The target is an SOS response-associated peptidase family protein from Traorella, or possibly one domain of it.

Target sequence: MCGRFFIRLDDSEIARKIKESLKGTQSFEYATNEVFPSQKAIVLILKDDEIMADVKKWGISARSLLINARIETLQERITYKRILHHRCAIIANGFYEWNHKKKIYITKVNEPYIYFAGLYNENNEFVILTGESENQMKQIHSRTPIIMNYQGMIDYLHFKDMPSVDNENLHFKLCE

The binder is a nanobody, numbered sequentially along its chain.

Starting sequence: EVQLVESGGGLVQAGGSLRLSCVASGITIEDAILAWYRQPPGNERDWVATIYKERTRYADSVKGRFTVSRDNAKNTLYLQMNSLEPEDTATYYCWDQFRRIWGQGTLVTVSS

Backbone model:
């Protein structure tokens, strides 16, 4: 279960576009560096055929706080099947998992940003989509966020495609 | 077993129309996100249109000419193709995005 990610926007063109898009919003505060469940975070959404940055809360309030949604059963769950068309992408540098109580930071090699596939509701709350881990990620945790590169994020938000699990070229760093 | 079966392809002259069908079995399409893709000869598959409930999205190349729809009672997805052009020649596939299930395809050939 993905329950922690890291995001720090740099001076790259992508980061500048996101910062500029956020200026057009009603000045929302959002978490940076380590992002926890229930915090507000940067998301990308499609609005009027343009991809725009917004701020939404991580976690859909139900009986408990739902922070992830399993892609395998998404269309069968009452909470998620009503919002399958409310797609968002969560920009991150990487994410964290715990393996035998050790905190591990996980990134894509040579990709300063990755994008998680997500869904949001009418209350500006989002969940991160997850799937079964593959390759080396299996040794860390049984579930993985659905990770996209930039073009995959574009295709997802435009309803062109639904990405599958992509655990290729991951780098694992033990945190102290 | 889950299956998507396309039909309705054929040879048509430029300016003509065709309606493609995709019959689903083993799933209920009412809540699915369904898409049409096409693969021109010797090329990769291209997205054509997506439907979920009453919401639709179209590729720029087909907007205004193609209409995606469905009949939940028949568990069938449709693609109405009007004003066909030679560049619309392709094998057309239906696709369930979340289940990641392809149909086997139906060939459309548009002659000048």
């Amino acid at each position: 279960m993905c329950g922690r990610f890291f995001i720090r926007l740099d001076d790259s063109e992508i980061a500048r576009k996101i910062k500029e898009s956020l200026k057009g919003t009603q000045s929302f505060e959002y978490a940076t560096n380590e992002v926890f469940p229930s915090q507000k975070a940067i998301v990308l959404i499609l609005k009027d055929d343009e991809i725009m940055a917004d701020v939404k809360k991580w976690g859909i309030s139900a009986r408990s706080l739902l922070i992830n949604a399993r892609i395998e059963t998404l269309q069968e769950r009452i909470t998620y099947k009503r919002i399958l068309h409310h797609r968002c992408a969560i920009i991150a540098n990487g994410f964290y998992e715990w393996n035998h109580k050790k905190k591990i930071y996980i990134t894509k090699v040579n990709e300063p940003y990755i994008y998680f596939a997500g869904l949001y509701n009418e209350n500006n709350e989002f969940v991160i989509l997850t799937g079964e881990s593959e390759n080396q990620m299996k040794q860390i945790h049984s579930r993985t966020p659905i990770i996209m590169n930039y073009q995959g994020m574009i295709d997802y938000l435009h309803f062109k495609d639904m990405p599958s699990v992509d655990n290729e070229n991951l780098h694992f760093k033990l945190c102290e | 077993e889950v299956q998507l079966v396309e039909s309705g392809g054929g040879l048509v002259q430029a300016g003509g129309s065709l309606r493609l069908s995709c019959v689903a079995s083993g799933i209920t399409i009412e809540d699915a996100i369904l898409a049409w893709y096409r693969q021109p000869p010797g090329n990769e598959r291209d997205w054509v249109a997506t439907i979920y409930k009453e919401r639709t999205r179209y590729a720029d190349s087909v907007k205004g000419r193609f209409t995606v729809s469905r009949d939940n009672a028949k568990n069938t997805l449709y693609l109405q193709m009007n004003s066909l052009e030679p560049e619309d020649t392709a094998t057309y596939y239906c696709w369930d995005q979340f289940r990641r299930i392809w149909g086997q395809g139906t060939l459309v050939t548009v002659s000048s």

The site combines hydrophobic target residues (Ile71, Leu74, Leu84, Phe159, Met162) with polar and charged ones (Asp49, Gln75, Lys81, Arg82, His85, Arg87, Asp161), mostly in loops. All structures and binding effects here are computed predictions, not measurements. Each design changes the baseline, the best binder so far. Changed residues are always the binder's, and the residues they contact are the target's.

## Design 1

What does F98L do in CDR3, where Phe98 packs against Ile71, Leu74, Gln75, Leu84 and Met162?

Result: It is predicted to boost binding and becomes the baseline. Leu98 keeps Gln75, Leu84 and Met162, while binder Asp31 and Arg57 gain hydrogen bonds to Gln75 and the His158 backbone, respectively. The smaller hydrophobic side chain may let the binder settle more snugly.

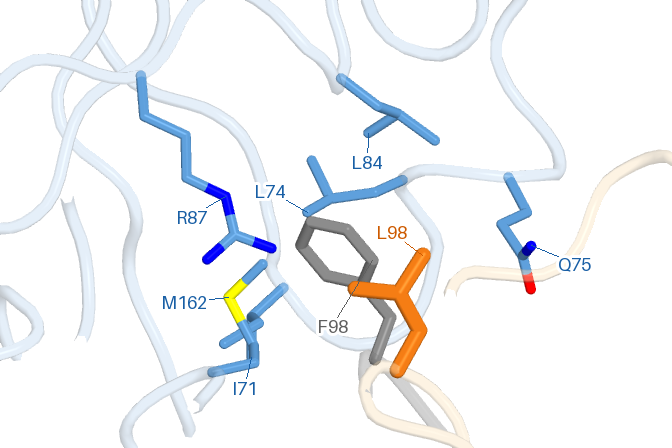
F98L near Leu74, Gln75, Leu84 and Met162, with the old side chain gray, the new one orange and target residues blue. Here and below, any dashes link polar atoms that lie close in one sampled model; a bond that most other predictions lack is treated as absent in the text.

## Design 2

What happens with A32K, Y52F and R100F? Ala32 (CDR1) grazes Gln75, Tyr52 (CDR2) lies against Leu84 and His85, and Arg100 (CDR3) hydrogen-bonds to the Met162 backbone.

Result: Predicted binding is far worse, and no reliable pose emerges. Phenylalanine cannot make arginine's side-chain hydrogen bonds, which may matter, but any of the three changes could be responsible.

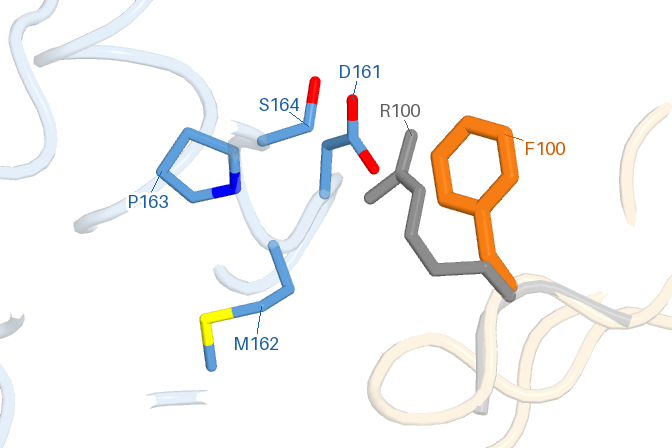
R100F laid onto the earlier pose, near Asp161, Met162 and Ser164.

## Design 3

How do A32S, R57T and L98D fare? Ala32 brushes Gln75, and Leu98 meets Gln75, Leu84 and Met162. Arg57 (CDR2) forms a salt bridge with Asp49, hydrogen-bonds to His158 and packs on His158 and Phe159.

Result: They are predicted to diminish binding sharply, leaving the pose uncertain. Removing Asp49's positive partner and placing a charge among hydrophobic residues are both plausible causes.

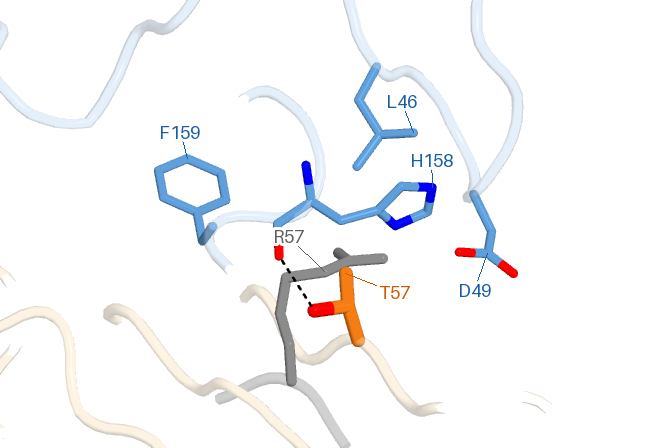
R57T near Leu46, Asp49, His158 and Phe159.

## Design 4

What about Q97V and R100L in CDR3? Gln97 hydrogen-bonds to Arg87 and the backbones of Phe159 and Lys160, while Arg100 bonds to the Met162 backbone.

Result: The design is predicted to bind much worse, with no dependable pose. Neither new side chain can hydrogen-bond, so the target's polar groups probably lose their partners.

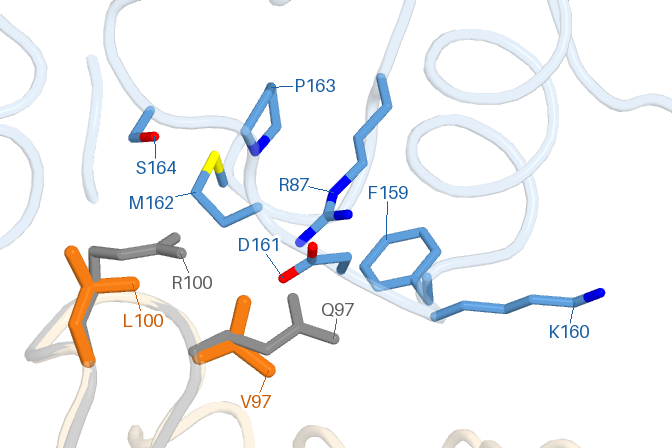
Q97V and R100L laid onto the earlier pose, near Arg87 and Phe159 through Ser164.

## Design 5

What follows from T50W, R55Q and L98I? In CDR2, Thr50 hydrogen-bonds to the Phe159 backbone and Arg55 rests on His85. Leu98 contacts Gln75, Leu84 and Met162.

Result: Predicted binding falls steeply. Trp50 packs on Phe159 without the hydrogen bond, Gln55 stays on His85, and Ile98 trades Leu84 for Leu74. Both bonds gained in design 1 vanish, perhaps because the new shapes shift the binder.

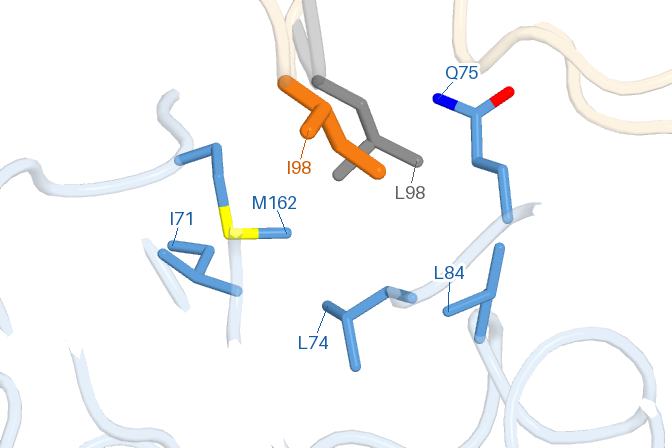
L98I near Leu74, Gln75, Leu84 and Met162.

## Design 6

What is the effect of Y52N, given that Tyr52 packs on Leu84 and His85?

Result: This change is predicted to diminish binding. Asn52 only skims His85 and Phe159. Binder Arg55 leaves His85 for a salt bridge with Asp49, and the bonds gained in design 1 disappear. Asparagine probably offers too little surface to replace the ring.

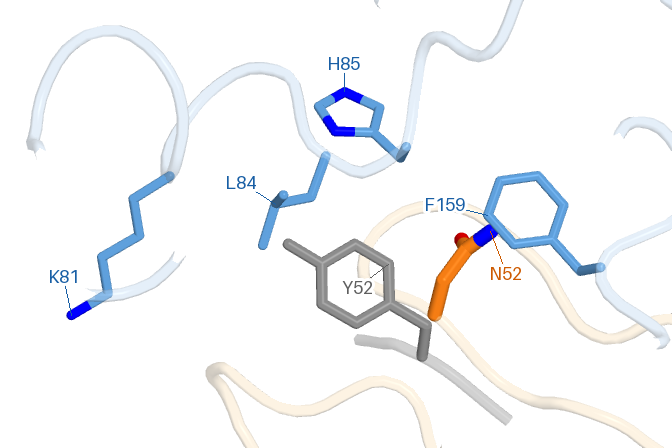
Y52N near Lys81, Leu84, His85 and Phe159.

## Design 7

How do D31E, R57H and L98V compare? The backbone of Asp31 (CDR1) bonds to Gln75, Arg57 engages Asp49, His158 and Phe159, and Leu98 touches Gln75, Leu84 and Met162.

Result: The binder is predicted to bind worse. Glu31 keeps the backbone bond, but His57 retains only Phe159 and Val98 only Gln75. The lost salt bridge and thinner hydrophobic packing may both contribute.

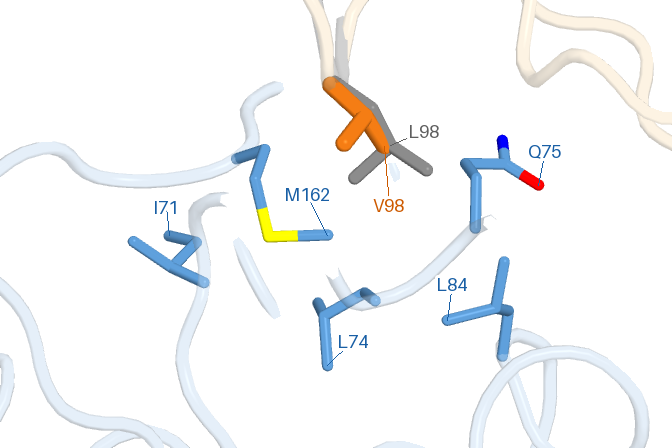
L98V near Leu74, Gln75, Leu84 and Met162.

## Design 8

What do I33L, R55F and R57K bring? Ile33 (CDR1) lightly touches Leu84, Arg87 and Phe159, Arg55 lies on His85, and Arg57 engages Asp49, His158 and Phe159.

Result: Together they are predicted to boost binding, and all three enter the baseline. Leu33 reaches Met162, Phe55 packs on His85 and Phe159, and Lys57 gives up His158 but keeps Asp49 and Phe159. Binder Lys63 also pairs with Asp49, and binder Trp95 bonds to Asp161. Broader packing with the charge preserved may explain the gain.

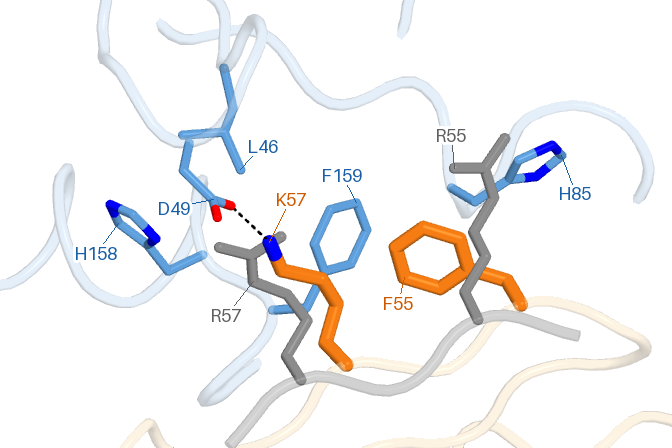
R57K and R55F near Asp49, His85, His158 and Phe159.

## Design 9

What happens with L33I and F55S, where Leu33 contacts Met162 and Phe55 contacts His85 and Phe159?

Result: Binding is predicted to be far worse. Ile33 makes only glancing contacts, Ser55 makes no lasting ones, and the new bonds from binder Lys63 and Trp95 are lost. This suggests that packing at one or both positions supports the wider interface.

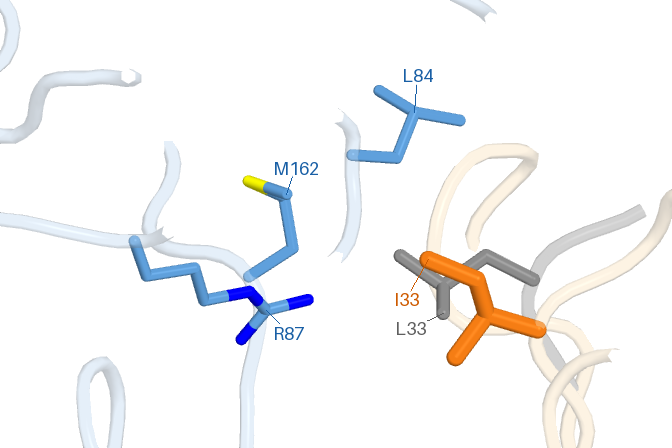
L33I near Leu84, Arg87 and Met162.

## Design 10

How do L33Y, Q97N and R100L fare? Leu33 packs on Met162, and Gln97 bonds to Arg87 and the backbones of Phe159, Lys160 and Met162. Arg100 pairs with Asp161 and bonds to the Met162 backbone.

Result: They are predicted to diminish binding greatly, and no trustworthy pose is found. Tyrosine may be too bulky, asparagine may fall short of glutamine's partners, and leucine cannot form a salt bridge.

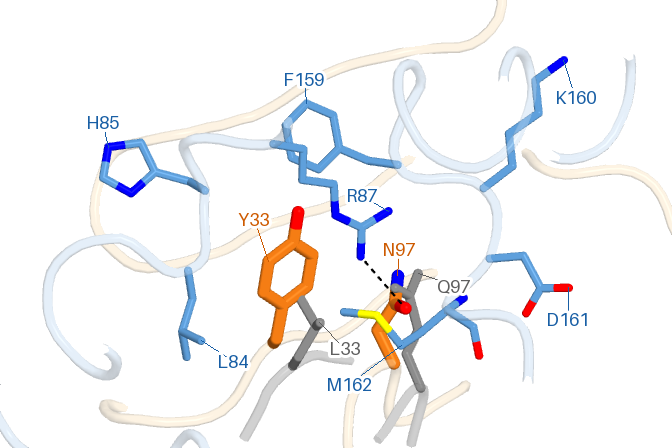
Q97N and L33Y near Leu84, Arg87, Phe159 and Met162.

## Design 11

What do Y52H and K53L do in CDR2? Tyr52 bonds to the Lys81 backbone and packs on Leu84, while Lys53 hardly touches Lys81.

Result: The pair is predicted to bind better and joins the baseline. His52 keeps both contacts, packs on Arg82 and His85, and hydrogen-bonds to His85. Leu53 rests on Arg82, and binder Leu33 and Leu98 both gain Leu84. A compact polar ring may suit this loop, and removing a positive charge near Lys81 and Arg82 may also help.

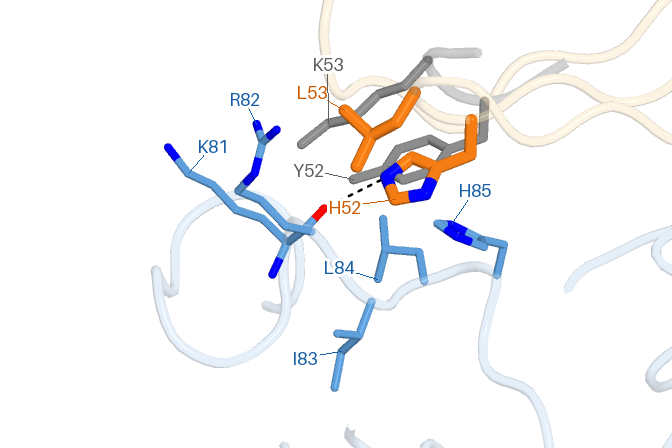
Y52H and K53L near Lys81, Arg82, Leu84 and His85.

## Design 12

What about L53F and L98G? Leu53 lies on Arg82, and Leu98 now contacts Ile71, Leu74, Gln75, Leu84 and Met162.

Result: Predicted binding is worse. Phe53 stays on Arg82, but Gly98 merely grazes Ile71 and Gln75. Leaving the hydrophobic patch uncovered is the likelier cause, though it is not tested alone.

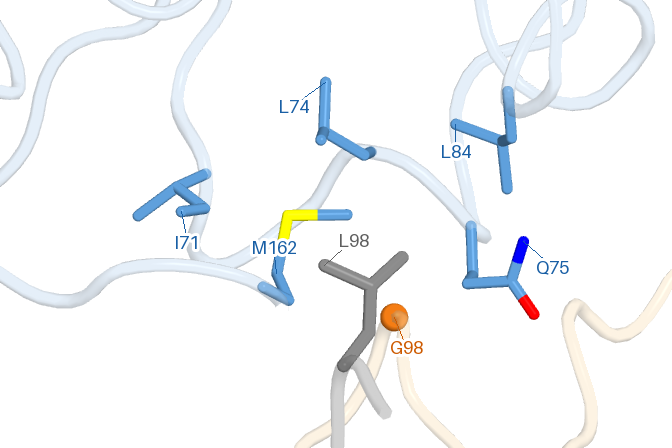
L98G near Ile71, Leu74, Gln75, Leu84 and Met162.

## Design 13

What does L98F do on this baseline, where Leu98 spans Ile71, Leu74, Gln75, Leu84 and Met162?

Result: The reversal is predicted to diminish binding. Phe98 loses Ile71 and Gln75, binder Asp31 loses its bond to Gln75, and binder Leu33 leaves Met162. Consistent with design 1, the ring seems too bulky for the best fit.

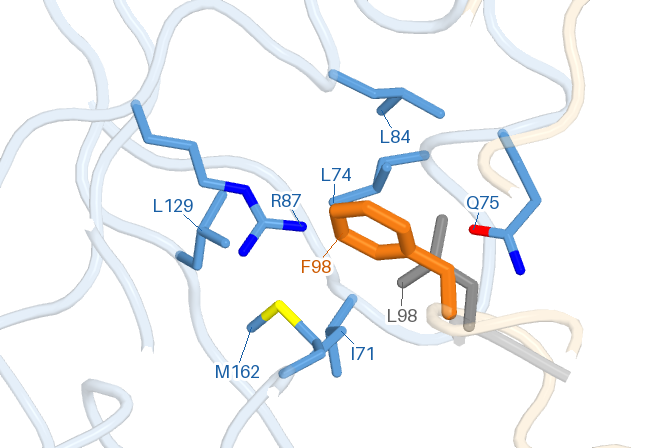
L98F near Ile71, Leu74, Gln75, Leu84 and Met162.

## Design 14

What is the effect of L53T, given that Leu53 packs only on Arg82?

Result: This design is predicted to bind far worse. Thr53 holds no steady contact, and binder Asp31, Leu33 and Thr50 each lose one. Threonine is probably too short to lie along Arg82, but that hardly explains so large a drop, since Lys53 also made little contact.

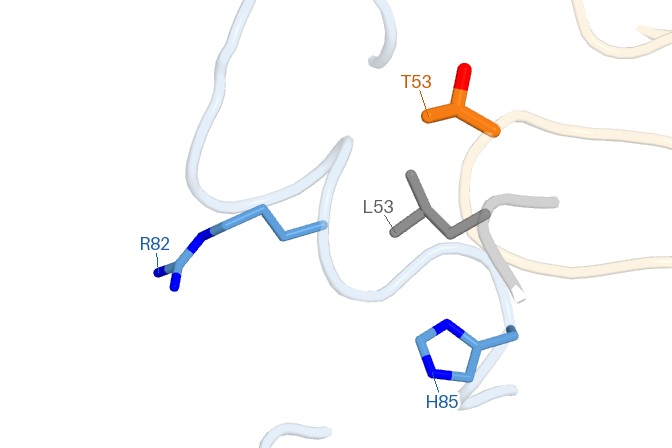
L53T near Arg82 and His85.

## Design 15

How do T50V, L53W and L98M compare? Thr50 packs on Phe159 and bonds to its backbone, Leu53 meets Arg82, and Leu98 covers the patch around Leu74 and Leu84.

Result: The combination is predicted to diminish binding. Val50 keeps its packing but has no hydroxyl for the bond, Trp53 stays on Arg82, and Met98 loses Ile71 and Leu84. Either loss could contribute.

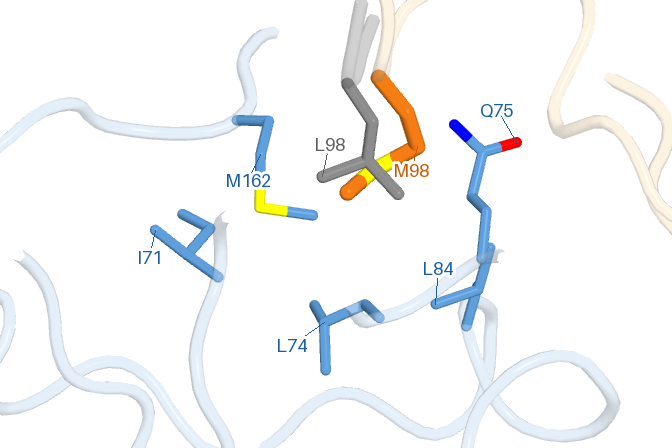
L98M near Ile71, Leu74, Gln75, Leu84 and Met162.

## The best design

Design 11 is the best overall and is predicted to bind far better than the start, with a confidently modelled interface. It carries I33L, Y52H, K53L, R55F, R57K and F98L.

Final sequence: EVQLVESGGGLVQAGGSLRLSCVASGITIEDALLAWYRQPPGNERDWVATIHLEFTKYADSVKGRFTVSRDNAKNTLYLQMNSLEPEDTATYYCWDQLRRIWGQGTLVTVSS

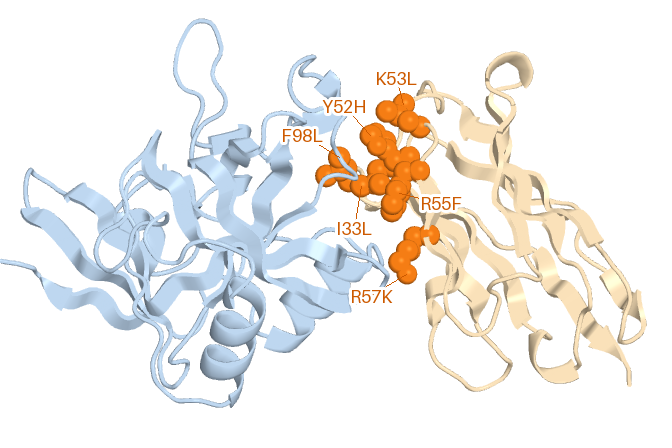
The final complex, with the target pale blue, the binder pale orange and side chains that differ from the start as orange spheres.

## What this target wants

The predictions favor leucine at binder position 98, covering the patch around the target's Leu74, Leu84 and Met162, with Leu33 alongside. In CDR2 they favor His52 against the target's Lys81 to His85 loop, Leu53 on its Arg82, Phe55 on its His85 and Phe159, and a positive residue at 57 facing its Asp49. Binder Thr50, Gln97 and Arg100 supply hydrogen bonds to the target's backbone from Phe159 to Met162, with Arg100 also pairing with Asp161.

Single changes argue against phenylalanine at binder position 98, asparagine at 52 and threonine at 53. On the weaker evidence of combined changes, the predictions also disfavor a tiny or charged residue at 98, serine at 55, losing the charge at 57, and hydrophobic replacements at 50, 97 or 100.